# Mutating a minibinder against a DUF4406 domain-containing protein

The starting design was a helical minibinder of 78 residues that laid its first and third helices against the target, a DUF4406 domain-containing protein. All structures and binding outcomes here are computer predictions, not measurements.

Target sequence: MKAMLSQPMGGKSDVEIVETRERAIAVLESKGYEVVNTLFTDEWYSSKSMAERGVVQVPLCFLAKSLENMSLCDAVYYCKGWEYARGCKIEHDAAVAYGLKIIYEEEN

Starting design: SNEREKAISKALLALMDLAFKVIKEGDPNSPDMKKLKRLFKEFAKENPDYGPDEDMDVDEMSAEEIKFHITLALLKLR

Along binder helix 1, L13 rested on target S47, M50 and V58, while E5 and K24 formed salt bridges with target R86 and E43, respectively. Helix 3 covered a largely hydrophobic surface that included target M9, V18, L39, F40 and F62. From a binder loop, D53 reached the backbone of target D14 and V15.

## Trial 1: K to R at position 67

In the prediction, K to R at position 67 seemed not to matter for binding. On binder helix 3, the lysine had leaned on target T41 and hydrogen-bonded to its backbone, whereas arginine only grazed it. That bond was apparently dispensable, at least with a positive side chain in place. K67 stayed.

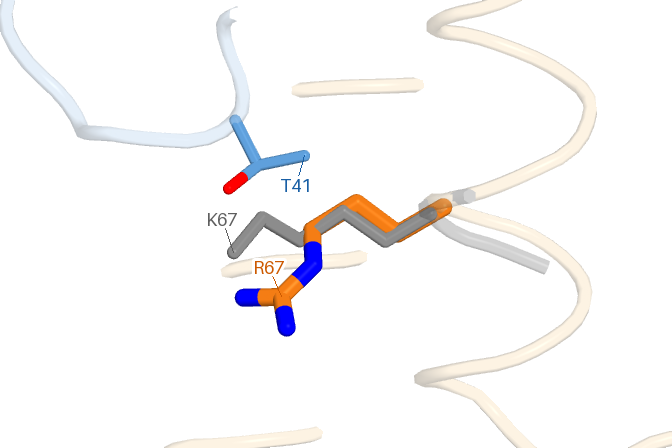
K (gray) to R (orange) at binder position 67, with target T41 in blue. In every panel, a dashed line is a polar contact in that particular model; the discussion ignores those that don't recur across predictions.

## Trial 2: L to H at position 75 and R to V at position 78

Together, L to H at position 75 and R to V at position 78 were expected to strengthen the complex. Near the end of helix 3, histidine kept leucine's contacts with target M9, L39 and F40, added F62, and hydrogen-bonded to the backbone of T38 and F40. A ring with polar nitrogens plausibly suits a greasy site edged by exposed backbone.

At the binder's C terminus, valine gave up arginine's hydrogen bond to target S66 and salt bridge with E91, but still touched F62 and L63 and bonded to R86 through its backbone. This trial could not divide the credit, and both mutations were carried forward.

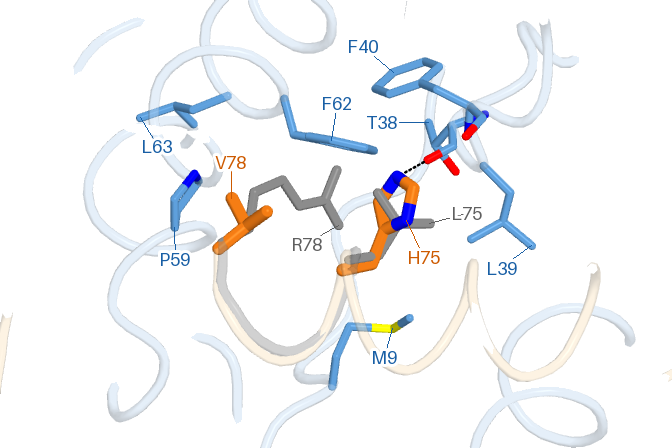
L to H at position 75 and R to V at position 78, with target M9, T38, L39, F40, P59, F62 and L63.

## Trial 3: A to G at position 73

A to G at position 73 made the binder more potent, as modelled, than the best design so far. Neither residue had a lasting contact with the target from this spot on helix 3. Binder F68 regained a contact with target L39 lost in trial 2, and binder H75 lost its bond to target T38. These shifts do not readily explain the gain. G73 joined H75 and V78 in the best design so far.

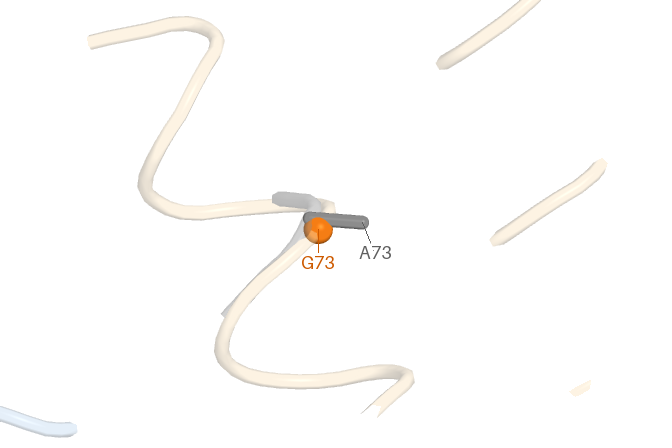
A to G at position 73, with no target residue near enough to draw.

## Trial 4: K to M at position 24 and H to N at position 75

With K to M at position 24 and H to N at position 75, predicted binding dropped. Uncharged methionine lost the salt bridge to target E43. Asparagine kept only target M9, letting go of L39, F40, F62 and the F40 backbone bond. Either loss could have been responsible, and neither mutation was kept.

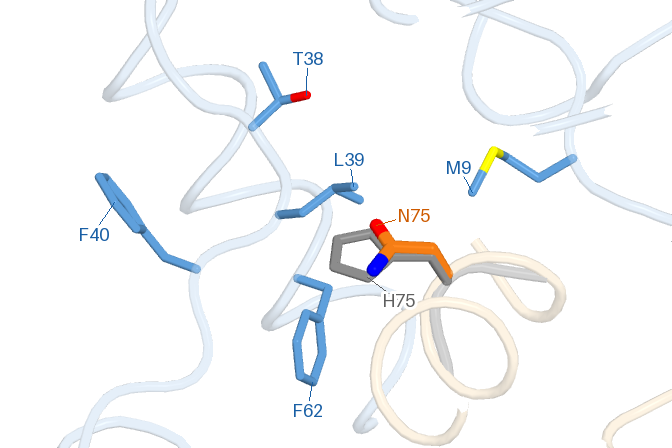
H to N at position 75, with target M9, T38, L39, F40 and F62.

## Trial 5: L to W at position 13 and L to Y at position 72

In this binder, L to W at position 13 with L to Y at position 72 sharply reduced computed binding. L13 had sat against target S47, M50 and V58, and L72 against target D14 and L39. The mutant could not be placed reliably, so its contacts are unknown. Larger rings may have crowded either helix off the surface. Both leucines stayed.

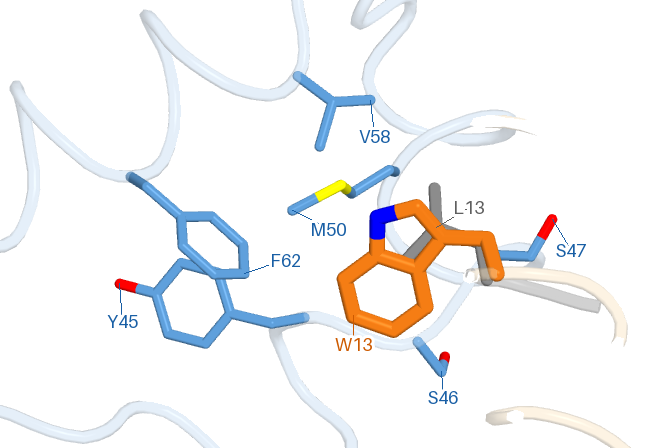
L to W at position 13, with target Y45, S46, S47, M50, V58 and F62.

## Trial 6: K to Y at position 67

Predicted affinity after K to Y at position 67 was reduced. Tyrosine preserved both the packing on target T41 and the bond to its backbone, although binder F20 slipped off target D42. The local contacts leave the result unexplained. Since arginine was tolerated, positive charge near target D42 and E43 may count. The lysine was retained.

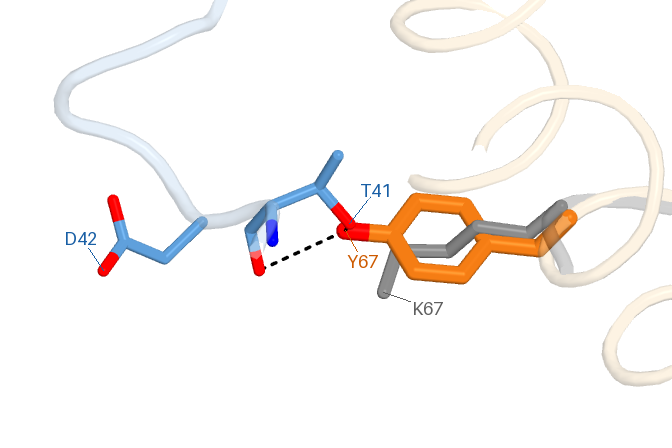
K to Y at position 67, beside target T41 and D42.

## Trial 7: D to M at position 53

D to M at position 53 seemed to hurt modelled binding badly. The loop aspartate had touched target S13 and D14 and hydrogen-bonded to the backbone of D14 and V15; methionine merely lay against S13 and V15. A target helix begins here, and a carboxylate probably caps its free amides well enough to outweigh repulsion from target D14. The mutation was dropped.

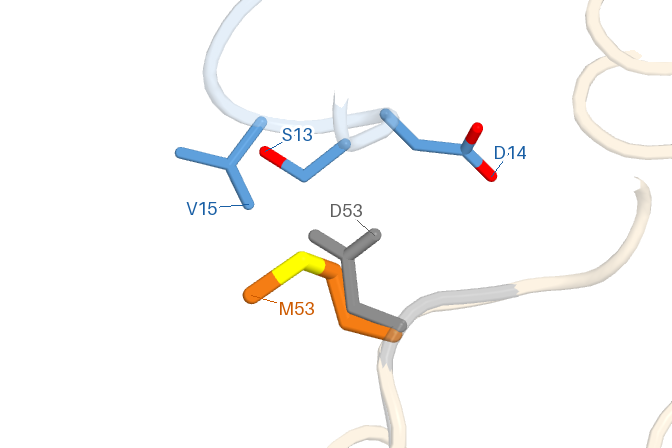
D to M at position 53, with target S13, D14 and V15.

## Trial 8: E to K at position 60 and V to P at position 78

E to K at position 60 plus V to P at position 78 was expected to weaken the complex. Position 60, in a loop, had no persistent target contact either way. Proline kept the backbone bond to target R86 but lost F62, L63 and a backbone bond that valine made with G87. Binder N2, E5 and S9 also parted from target Q57, R86 and V58, respectively. Proline's rigid ring is the likelier cause, though the charge reversal cannot be excluded. Neither was adopted.

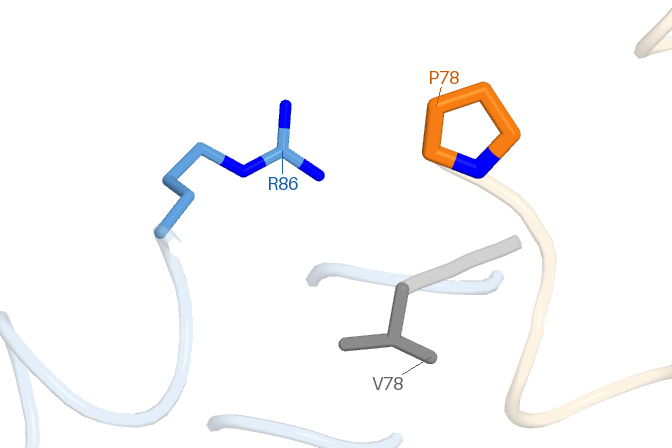
V to P at position 78 near target R86, with the old binder laid onto the new pose.

## Trial 9: L to F at position 13

L to F at position 13 was predicted to leave the binder far less potent than the best design so far. Phenylalanine kept target S47, M50 and V58 and even added S46, but binder N2, E5 and S9 again lost their partners. My reading is that the extra bulk levered the start of helix 1 away, which would also fit the tryptophan result. L13 remained.

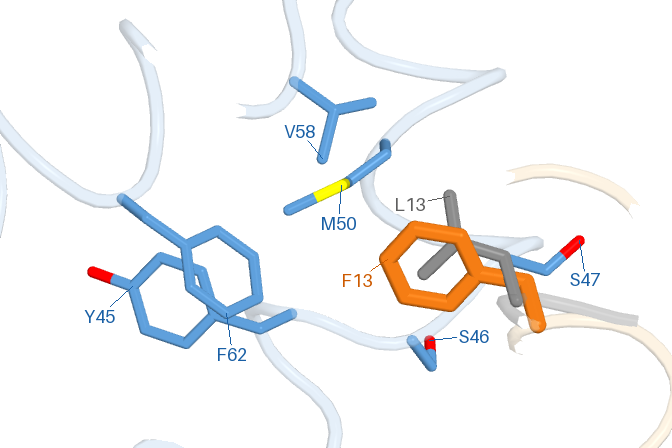
L to F at position 13, with target Y45, S46, S47, M50, V58 and F62.

## Trial 10: E to F at position 5 and F to S at position 68

With E to F at position 5 and F to S at position 68, computed binding fell steeply. Neither new residue engaged the target, so helix 1 lost its salt bridge to target R86 and helix 3 its hold on target V18 and L39. Hydrogen bonds to target Q57 and G87 went too. The two effects could not be separated, and the pair was discarded.

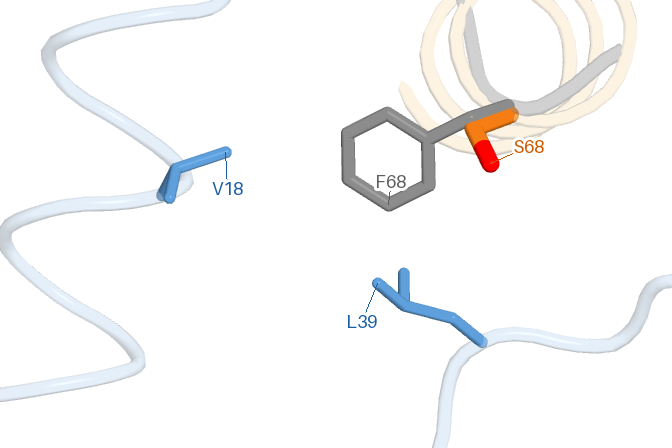
F to S at position 68, with target V18 and L39.

## Trial 11: F to I at position 68

On its own, F to I at position 68 reduced predicted binding. Isoleucine did not maintain the contacts with target V18 and L39, and binder K67 and T71 lost packing against target T41 and L39, respectively. Hydrophobicity alone seems insufficient here without the ring's reach. F68 was kept.

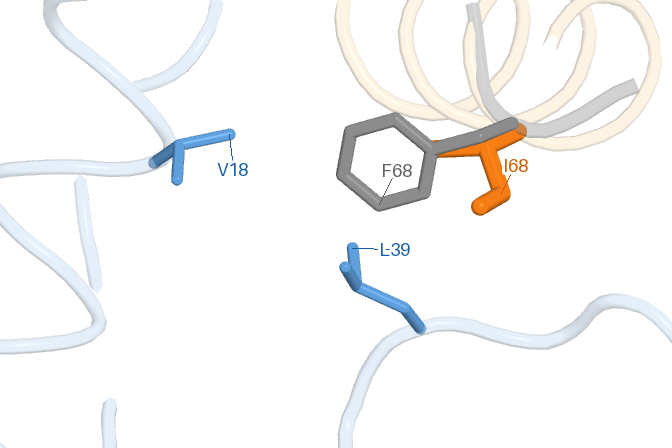
F to I at position 68, with target V18 and L39.

## Trial 12: F to H at position 20

Modelled affinity after F to H at position 20 was essentially unchanged. On helix 1, histidine still lay over target D42 and E43, and traded contact with S46 for a hydrogen bond to the T41 backbone, while binder L13 picked up target S46. This polar stretch apparently accepts either ring. F20 stayed.

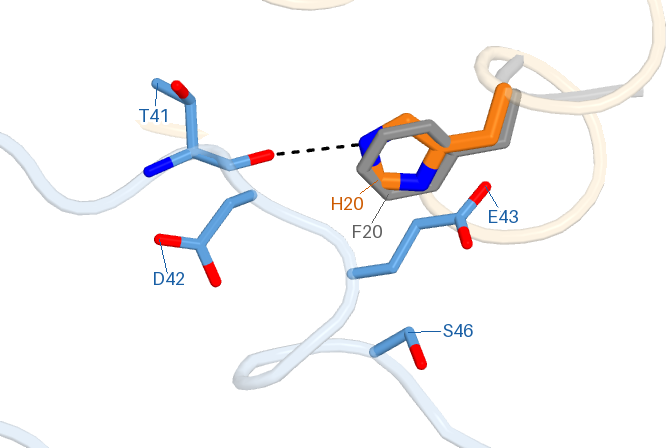
F to H at position 20, with target T41, D42, E43 and S46.

## Trial 13: D to I at position 53

D to I at position 53 appeared to hurt binding in the prediction. Isoleucine cannot accept aspartate's hydrogen bonds from the backbone of target D14 and V15, and it found no stable contact in their place. That fitted the helix-capping interpretation, and D53 was retained.

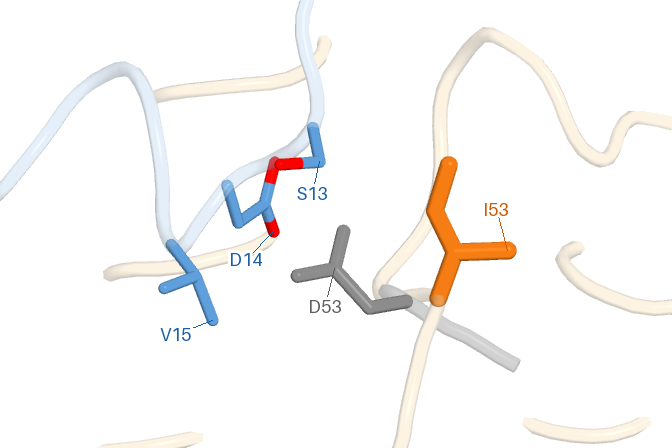
D to I at position 53, with target S13, D14 and V15.

## Trial 14: H to K at position 75

H to K at position 75 was expected to loosen the complex. Lysine touched target M9 and bonded to the backbone of T38 instead of F40, but lost the ring's packing on L39, F40 and F62. A hydrogen bond alone probably cannot make up for filling this site. H75 stayed.

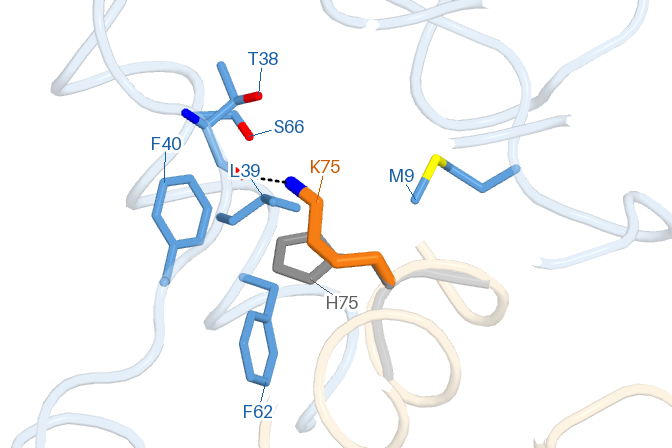
H to K at position 75, with target M9, T38, L39, F40, F62 and S66.

## Trial 15: V to R at position 78

V to R at position 78, a reversion, made the binder less potent, as modelled, than the best design so far. Arginine recovered the salt bridge with target E91 and touched F62, L63 and S66, but the backbone bonds to R86 and G87 disappeared. Valine was thus preferred in its own right in this background, perhaps because it seats the terminal backbone better, and it was kept.

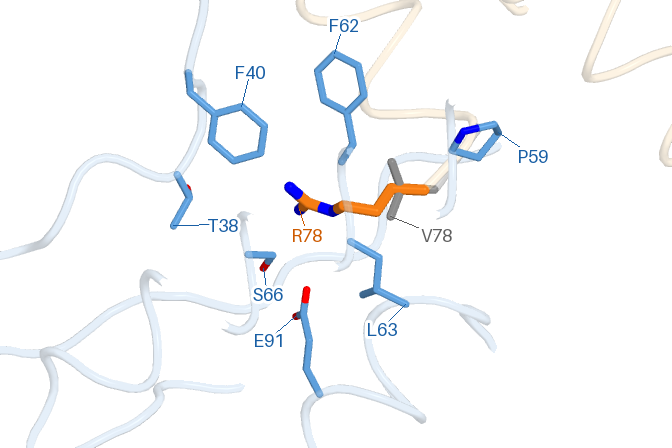
V to R at position 78, with target residues including F62, L63, S66 and E91.

## Trial 16: D to S at position 53

With D to S at position 53, predicted binding dropped. Serine only brushed target S13, D14 and V15, without aspartate's bonds to the backbone. Polarity alone was seemingly not enough without the carboxylate's reach or charge. D53 remained.

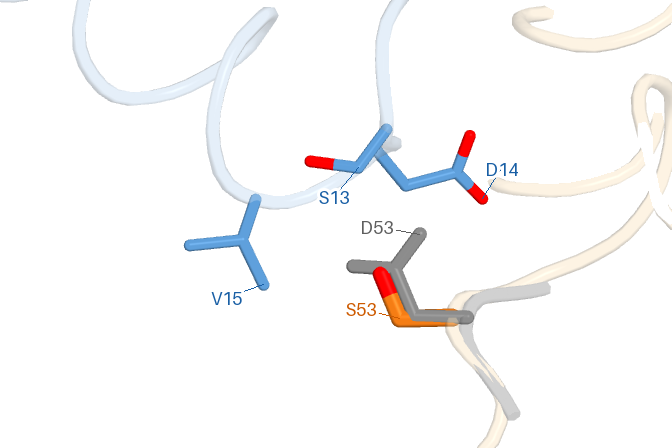
D to S at position 53, with target S13, D14 and V15.

## The best design overall

The best design came from trial 3 and carried L to H at position 75, R to V at position 78 and A to G at position 73. It was predicted to bind far better than the start, with a confidently modelled interface.

Final design: SNEREKAISKALLALMDLAFKVIKEGDPNSPDMKKLKRLFKEFAKENPDYGPDEDMDVDEMSAEEIKFHITLGLHKLV

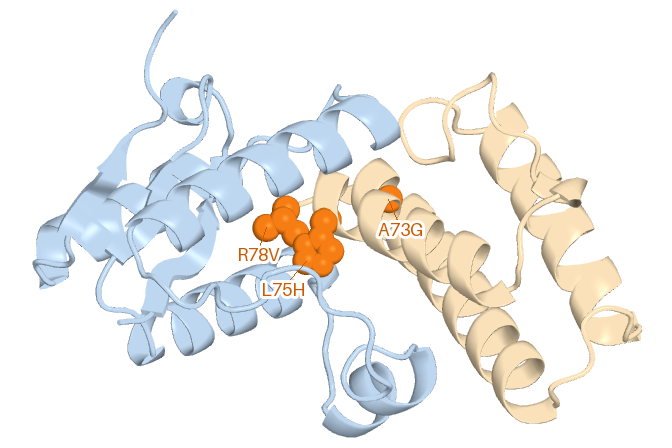
The whole final complex, with the target pale blue, the binder pale orange and side chains that differ from the start as orange spheres.

## What this target wants from a binder

On binder helix 3, the predictions favor phenylalanine at 68 to reach target V18 and L39, and histidine at 75 to pack among target M9, L39, F40 and F62 while bonding to backbone. They also prefer a positive residue at 67, glycine over alanine at 73 for unclear reasons, and a compact valine at the terminal position 78. In the loop, aspartate at 53, against the start of a target helix, outperformed every replacement tried.

On helix 1, they favor leucine at 13 and accept phenylalanine or histidine at 20. The salt bridges from binder E5 and K24 look worth keeping, though neither was tested alone. The changes to avoid, by these predictions, are aromatic bulk at 13, losing the carboxylate at 53, tyrosine at 67, losing the ring at 68 or 75, and proline or arginine at 78.